A valine exposed on a helix sits at the middle of this site, with hydrophobic neighbours close by and acidic residues to either side. It belongs to a carrier domain-containing protein from Paenibacillaceae, the target of our nanobody.

Target sequence: METIQTEQQIQSFLKDRICELLERPGLSEELTIDTQLSEVGMDSVMLVNLMVHIEQHYQIFYEDDELLAENFATIQIITDKIQEKLGLGD

Starting nanobody: EVQLQESGGGLVQAGGSLRLSCAASGSTLSDYVVGWYRQAPGKQREVVAVIYSSGSTRYVDSVKGRFTISRDNAKNTVYLQMNSLKPEDTAVYYCNVIDTDPPLSGEWGKGTLVTVSS

Predicted starting complex, target first:
């Protein structure tokens, strides 16, 4: 019951993982859900790492056609897809 | 600590095939998600294919249907079979573990050069 994944919990998880990948722990205070992740230095190696960590943490899977940079452009886009796969949002 | 060594690169004509190997020491690869990556001259390193510990695989569109990633746990090795090679596949190819904690803590090897001539 209390393990319901809120939008805020997902966004916090993503910010933490992104800051770890970029090796910039203070960045989490500057990131917004609309920040273009390519503009803060995320590359395709970091994106596949993020994808795998999301899959393992939430026990979900991305399809091959979802392995596109546009699907990981912002925290908002990633959050929406996670909620969709978990059946939590619209 | 997983130590990986790439091999199997070479010069091949367009339409040809190569099999790359990613041999591990220090740890068992079967516990990890492993990726093959490539870096063409003047470009950033990019993912090519991924194999999960479950055996599931994933490919970028540009290689789907031509490349096959596989795992031989008895040899502690991950392979990339590359068929129908094109000049745009020319790059240094690398393997690395993906699901490390912390992320990206795996060390990159020297890679193995694949050159595809027209």
């Amino acid at each position: 019951m209390e393990t319901i994944q809120t939008e805020q919990q997902i966004q916090s998880f993503l910010k933490d993982r992104i800051c770890e990948l970029l090796e910039r722990p203070g960045l989490s205070e500057e990131l917004t859900i609309d920040t273009q992740l390519s503009e803060v230095g995320m590359d395709s190696v970091m994106l596949v790492n993020l994808m795998v960590h999301i899959e393992q943490h939430y026990q979900i899977f991305y399809e091959d056609d979802e392995l596109l940079a546009e699907n990981f452009a912002t925290i908002q886009i990633i959050t929406d897809k996670i909620q969709e796969k978990l059946g939590l949002g619209d | 600590e997983v130590q990986l060594q790439e091999s199997g690169g070479g010069l091949v004509q367009a339409g040809g095939s190569l099999r790359l190997s990613c041999a591990a020491s220090g740890s068992t690869l079967s516990d990890y998600v492993v990726g093959w990556y490539r870096q063409a001259p003047g470009k950033q390193r990019e993912v090519v294919a991924v194999i999960y510990s479950s055996g599931s695989t994933r490919y970028v569109d540009s290689v789907k249907g031509r490349f096959t990633i596989s795992r031989d746990n008895a040899k502690n090795t991950v392979y990339l079979q590359m068929n129908s090679l094109k000049p745009e596949d020319t790059a240094v190819y690398y393997c690395n573990v993906i699901d490390t904690d912390p992320p990206l803590s795996g060390e990159w090897g020297k890679g193995t050069l694949v050159t595809v001539s027209s």

Every structure and outcome here comes from computation, and none from measurement. Numbering runs sequentially along each chain, and all substitutions are in the binder.

That valine is the target's Val52, met by the binder's Val33, Tyr52 and Ile98, one from each CDR loop. CDR2 also reaches toward target Glu55 and Asp64, CDR3 toward target Leu21 and His53, and the framework covers target Val45 and Val48. This starting design is our first running best.

Problem: What does arginine 58 to proline, in CDR2, do to target engagement?

Solution: Engagement is predicted to be far weaker. Arg58 lies against target Met51, Tyr62 and Leu67, forms salt bridges with Glu55 and Asp64, and hydrogen-bonds to the Tyr62 backbone. Proline lacks the reach, charge and donor groups for this, which may explain why the variant cannot be placed reliably.

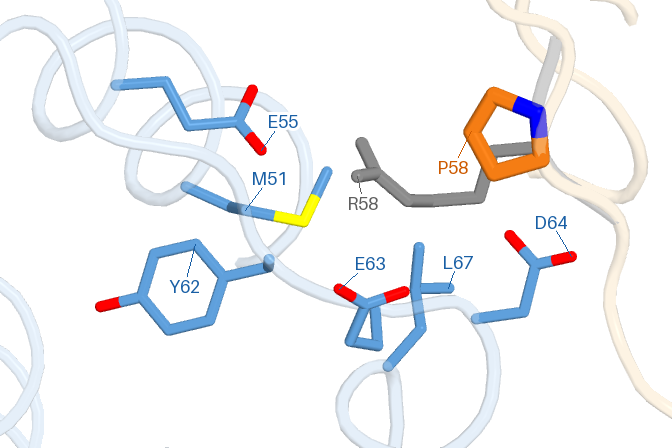
Arginine 58 (gray) to proline (orange), overlaid on the earlier pose, with target residues including Met51, Glu55 and Asp64 in blue. Each close-up shows one of several predicted models, with close polar atoms joined by dashes; the text counts only contacts that most of the models share.

Problem: Where does isoleucine 98 to tyrosine, in CDR3, stand relative to the running best?

Solution: Far behind in predicted binding. Ile98 rests on target Asn49 and Val52, while the tyrosine variant has no trustworthy pose. The ring is plausibly too large for this central spot.

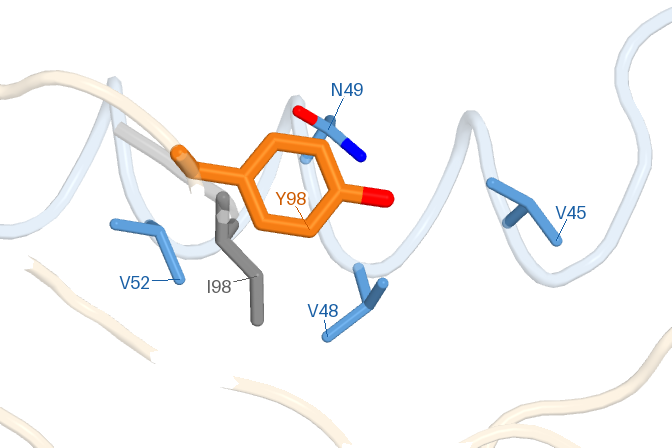
Isoleucine 98 to tyrosine, overlaid on the earlier pose, with target Val45, Val48, Asn49 and Val52.

Problem: Are tyrosine 52 to serine and serine 53 to asparagine in CDR2, with proline 103 to phenylalanine in CDR3, expected to enhance or reduce affinity?

Solution: They are expected to reduce it greatly. Tyr52 covers target Val52 and hydrogen-bonds to Glu55, Pro103 meets target Glu20, Leu21 and His53, and Ser53 has no stable partner. Serine may be too short to replace tyrosine, but the new pose is uncertain and no substitution can be blamed alone.

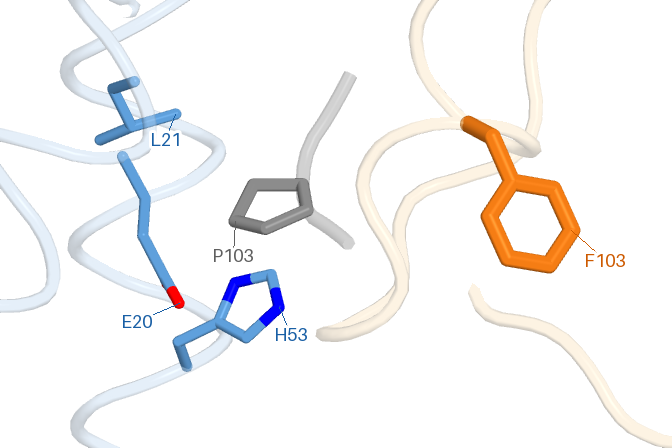
Proline 103 to phenylalanine, overlaid on the earlier pose, with target Glu20, Leu21 and His53.

Problem: Is arginine 58 to lysine likely to hurt the interaction?

Solution: No, it is predicted to help, and this becomes the running best. Lysine keeps the packing, the salt bridge to target Glu55 and the bond to the Tyr62 backbone, giving up Asp64 and gaining Phe61. The backbone hydrogen bond to target Ser44 moves from binder Arg45 to Val47. A slimmer positive group may fit this partly hydrophobic patch better.

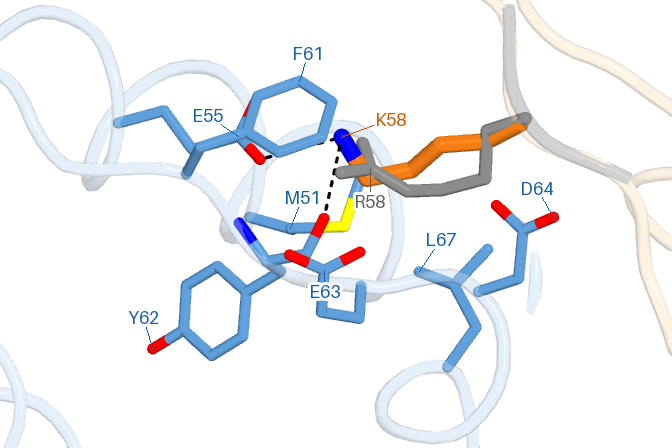
Arginine 58 to lysine, with target Met51, Glu55, Phe61, Tyr62, Asp64 and Leu67.

Problem: With isoleucine 98 to asparagine, does the binder become less sticky?

Solution: Yes, by prediction. In the running best, Ile98 touches target Val48, Asn49 and Val52. Asparagine keeps Val48 and gains a backbone hydrogen bond to Asn49, which apparently does not repay losing Val52.

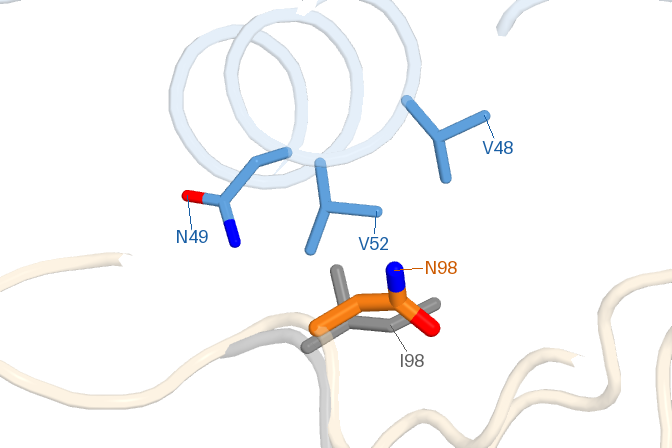
Isoleucine 98 to asparagine, with target Val48, Asn49 and Val52.

Problem: What follows for engagement from leucine 104 to aspartate, in CDR3?

Solution: No real change is predicted, so leucine stays. It only grazes target Leu21 and Asn49, leaving perhaps little to lose. Aspartate's backbone hydrogen bond to Asn49 brings no evident gain.

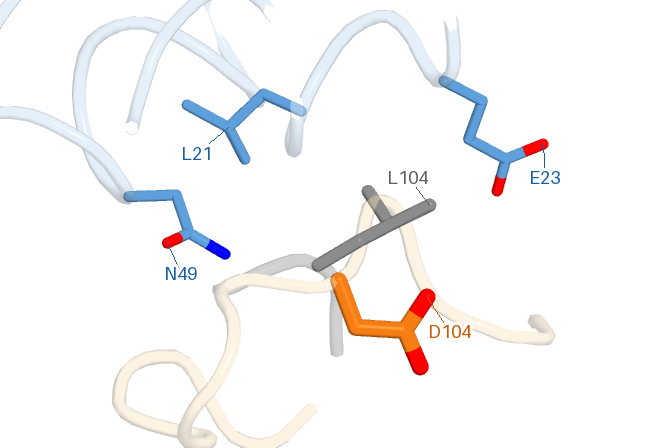
Leucine 104 to aspartate, with target Leu21, Glu23 and Asn49.

Problem: Where does a design with valine 33 to alanine in CDR1, tyrosine 59 to glycine in CDR2 and isoleucine 98 to valine stand?

Solution: Far behind the running best in modelled binding. Val98 keeps isoleucine's partners and Gly59 still brushes target Asp64, but Ala33 no longer reaches target Val52. CDR3 also loses contacts with target Glu20, Leu21 and Gln56. Thinner central packing is a possible cause, though the substitutions cannot be separated.

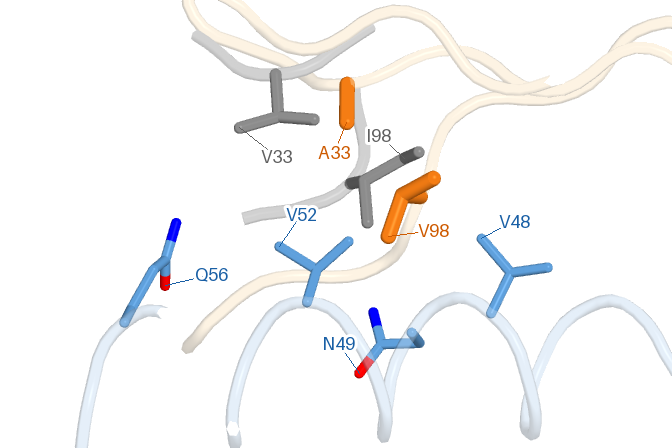
Isoleucine 98 to valine and valine 33 to alanine, with target Val48, Asn49, Val52 and Gln56.

Problem: Should lysine 58 to isoleucine, proline 103 to histidine and leucine 104 to serine enhance or reduce affinity?

Solution: A large reduction is expected. Ile58 still lies against target Met51 and Leu67 but cannot bond to Glu55 or the Tyr62 backbone. His103 merely skims target Glu20, and Ser104 has no lasting contact. Losses at both ends of the interface may contribute.

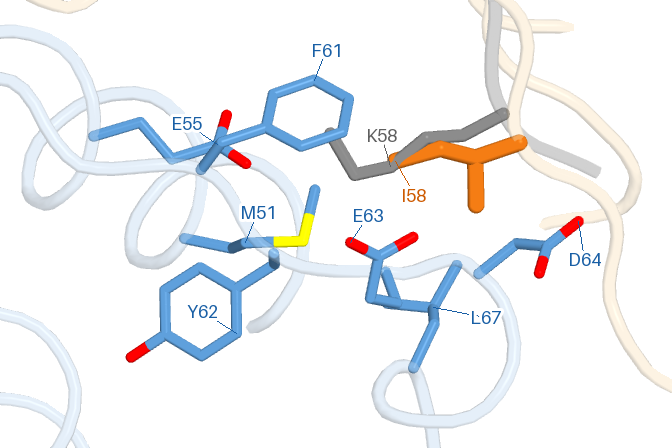
Lysine 58 to isoleucine, with target Met51, Glu55, Tyr62, Asp64 and Leu67.

Problem: Is serine 56 to arginine, in CDR2, likely to hurt?

Solution: No, the predicted interaction stays about the same, and serine remains. Both side chains lean on target Phe61, and the added charge finds no salt bridge.

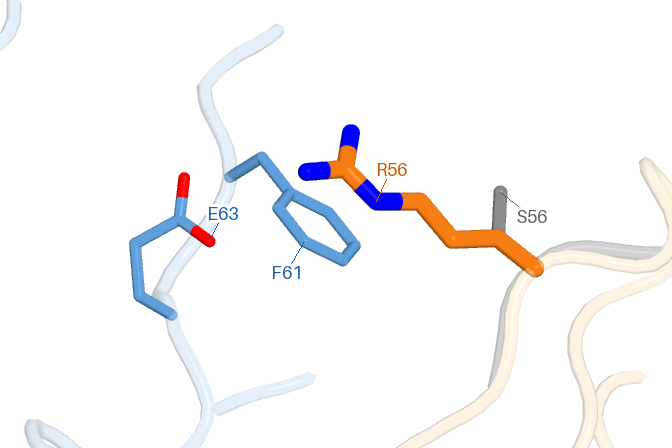
Serine 56 to arginine, with target Phe61 and Glu63.

Problem: Do tyrosine 59 to valine, isoleucine 98 to proline and leucine 104 to isoleucine make the binder less sticky?

Solution: Yes, it is computed to be less sticky. Val59 stays marginal, Ile104 has no steady partner, and Pro98 keeps target Val48 with a backbone hydrogen bond to Asn49. Binder Pro98 and Tyr52 both lose target Val52, echoing the asparagine design without proving a shared cause.

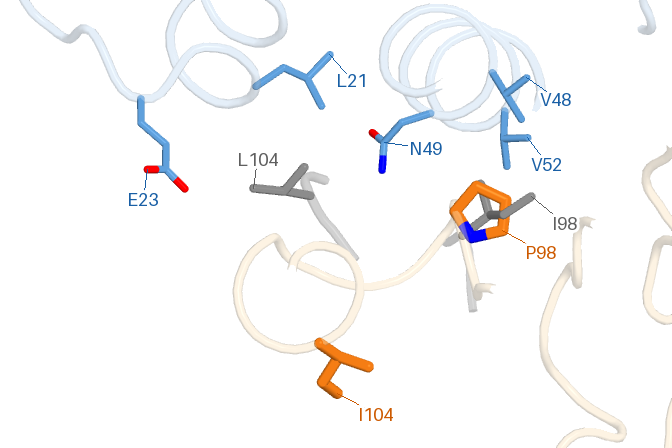
Isoleucine 98 to proline and leucine 104 to isoleucine, with target Leu21, Val48, Asn49 and Val52.

Problem: What would you predict for engagement after tyrosine 59 to asparagine?

Solution: Essentially no change is expected, and tyrosine is kept. Either residue only brushes target Asp64, suggesting that this side chain contributes little.

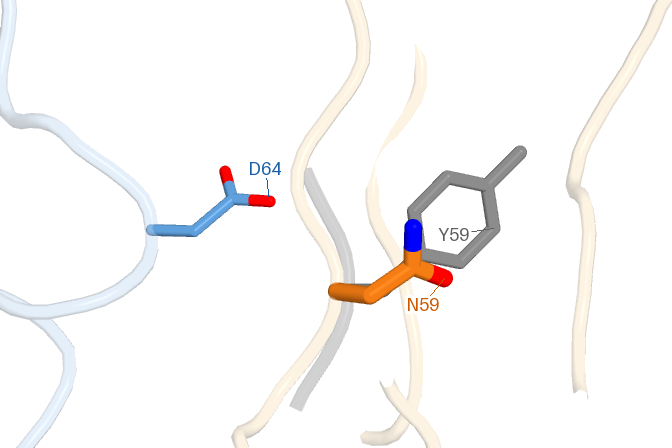
Tyrosine 59 to asparagine, with target Asp64.

Problem: Where do valine 33 to leucine, tyrosine 52 to serine and proline 103 to leucine leave the design?

Solution: Far behind the running best in predicted binding, with no dependable pose. Val33 touches target Val52, Tyr52 meets target Val52, Glu55 and Phe61, and Pro103 sits on target Glu20, Leu21 and His53. Both designs containing Ser52 fare badly, but both also replace Pro103, so the cause stays open.

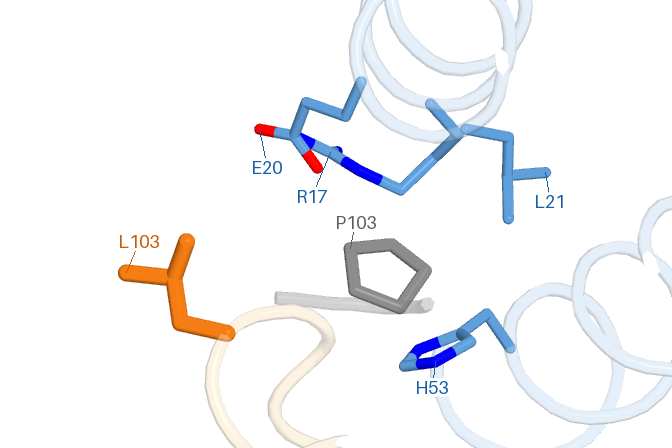
Proline 103 to leucine, overlaid on the earlier pose, with target Arg17, Glu20, Leu21 and His53.

Problem: Is serine 56 to arginine, joined in CDR3 by aspartate 101 to arginine and serine 105 to isoleucine, expected to enhance or reduce affinity?

Solution: It is expected to enhance it, and all three enter the running best. Arg56 stays on target Phe61, and position 101 still has no regular contact, but Ile105 reaches target Leu21, which serine does not. CDR3 resettles: Pro102 and Leu104 take over target Glu20 from Pro103, and Asp99 leaves target Gln56 to replace binder Thr100 in a backbone hydrogen bond to target His53. Since Arg56 alone is neutral, the CDR3 pair probably matters, perhaps through the added hydrophobic cover.

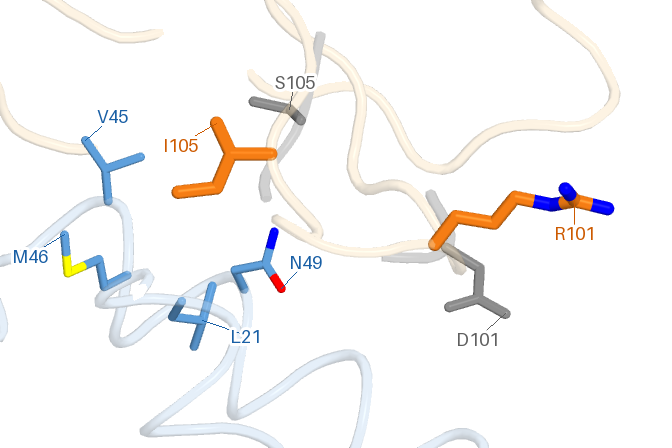
Serine 105 to isoleucine and aspartate 101 to arginine, with target Leu21, Val45, Met46 and Asn49.

Problem: Is aspartate 31 to asparagine, in CDR1, likely to hurt the interaction?

Solution: Yes, it is predicted to hurt. Neither residue holds on to the target, and binder Lys58 even gains a contact with target Asp64, so the contacts do not explain this result.

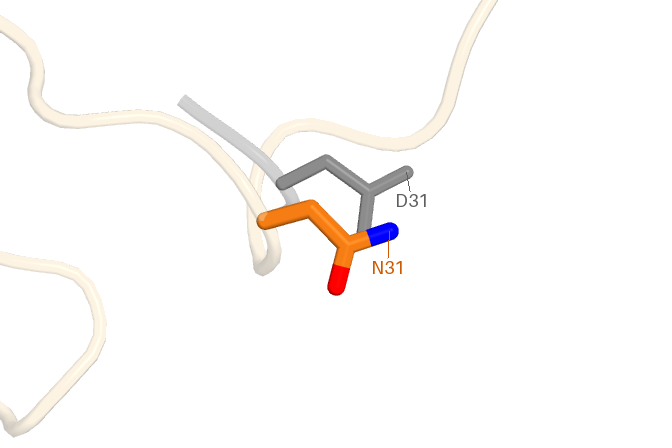
Aspartate 31 to asparagine, with no target residue near enough to draw.

Problem: With leucine 104 to tryptophan, does the binder become less sticky?

Solution: Yes, as modelled. Leu104 now lies against target Glu20, Leu21 and His53, with a backbone hydrogen bond to Asn49. Tryptophan keeps these and adds target Arg17, but binder Pro102 loses Glu20. The bulkier ring may unsettle the loop.

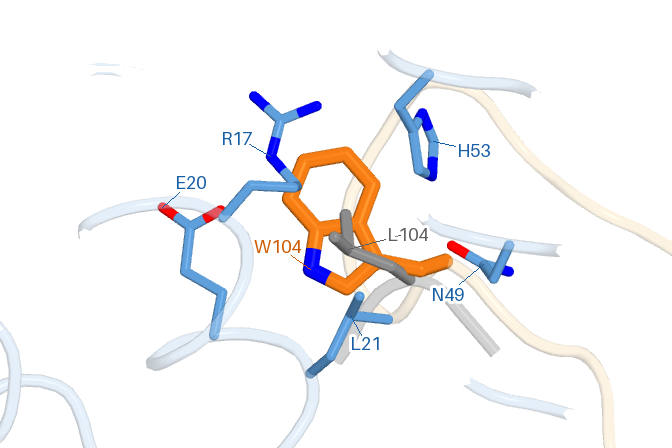
Leucine 104 to tryptophan, with target Arg17, Glu20, Leu21, Asn49 and His53.

Problem: What is the consequence of proline 102 to alanine, in CDR3, for engagement?

Solution: Weaker engagement is predicted. Alanine loses proline's contact with target Glu20, and binder Asp99 loses its bond to target His53, although binder Thr100 gains some packing. Proline's rigid ring may help hold the loop in shape.

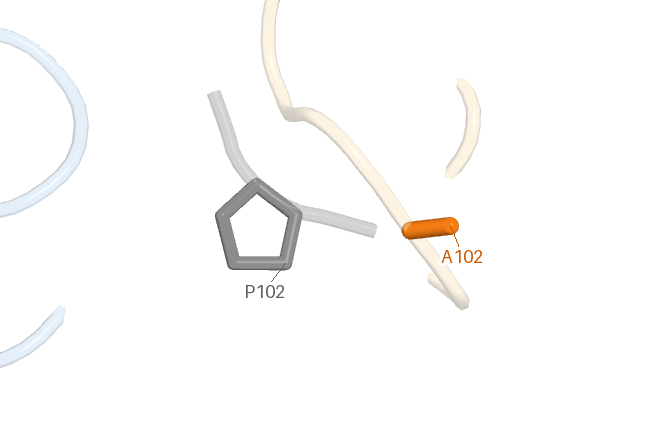
Proline 102 to alanine, with the old binder overlaid on the new pose and no target residue near enough to draw.

Problem: Where does arginine 56 to tyrosine stand relative to the running best?

Solution: Behind it in computed binding. Arginine rests on target Phe61, whereas tyrosine only grazes Asp64, and binder Lys58 loses its packing against target Tyr62. Serine and arginine are both tolerated here, so the stiff ring may simply fit poorly.

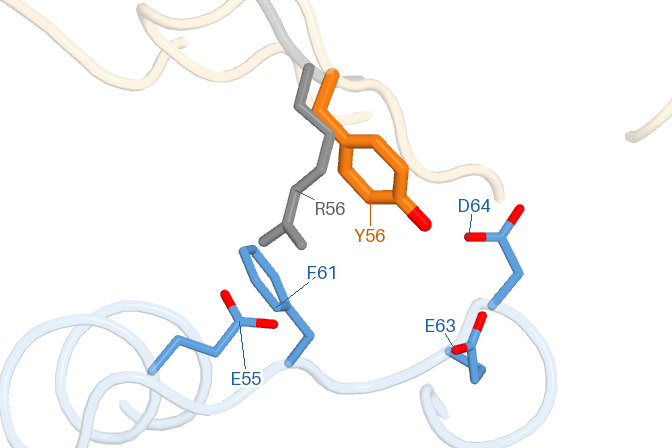
Arginine 56 to tyrosine, with target Glu55, Phe61, Glu63 and Asp64.

Problem: Are arginine 56 to serine, lysine 58 to arginine and isoleucine 105 to serine expected to enhance or reduce affinity?

Solution: They are expected to reduce it sharply. Ser56 loses target Phe61, and Arg58 keeps the bonds to target Glu55 and Tyr62 while trading Leu67 for Phe61. Ser105 releases target Leu21, and binder Leu104 loses target Asn49 and His53. Only Arg101 now distinguishes this design from the start, so it seems insufficient by itself.

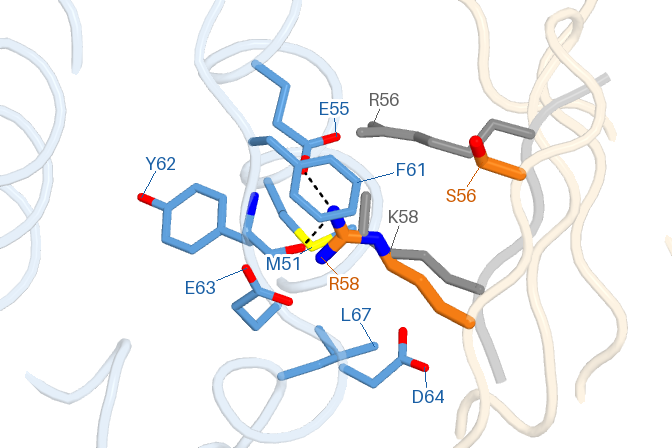
Lysine 58 to arginine and arginine 56 to serine, with target Met51, Glu55, Phe61, Tyr62 and Leu67.

The overall best design combines arginine 58 to lysine, serine 56 to arginine, aspartate 101 to arginine and serine 105 to isoleucine. Its predicted binding is far better than the start's, and its interface is modelled with confidence.

Final sequence: EVQLQESGGGLVQAGGSLRLSCAASGSTLSDYVVGWYRQAPGKQREVVAVIYSSGRTKYVDSVKGRFTISRDNAKNTVYLQMNSLKPEDTAVYYCNVIDTRPPLIGEWGKGTLVTVSS

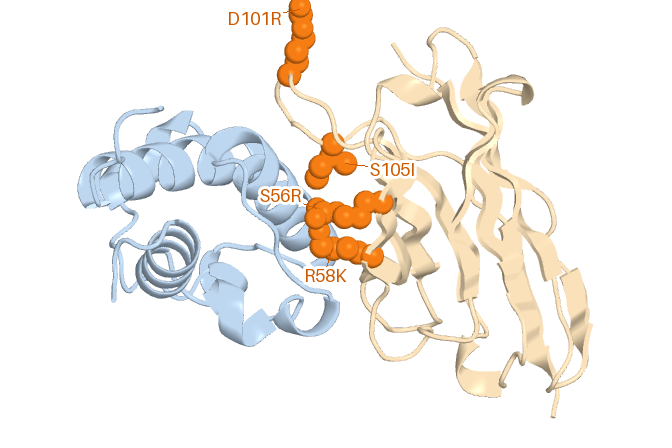
The final complex, with the target pale blue, the binder pale orange and the side chains that differ from the start as orange spheres.

What, then, does this target want? At the centre, the predictions favor close hydrophobic cover of target Val52 by binder Val33, Tyr52 and Ile98, beside framework residues covering target Val45 and Val48. At binder position 58 they favor a long, positive side chain, lysine above arginine, that lies along target Met51 and Leu67 while bonding to Glu55 and the Tyr62 backbone. Around target Glu20 and Leu21, they favor a CDR3 with Pro102 and the aliphatic Leu104 and Ile105.

Binder position 59 appears tolerant, while Asp31 is preferred to asparagine despite making no steady contact. The predictions argue against proline at 58, tyrosine or asparagine at 98, tyrosine at 56, tryptophan at 104 and, less certainly, replacing Tyr52 or Pro103. On this surface they favor a close fit over added bulk.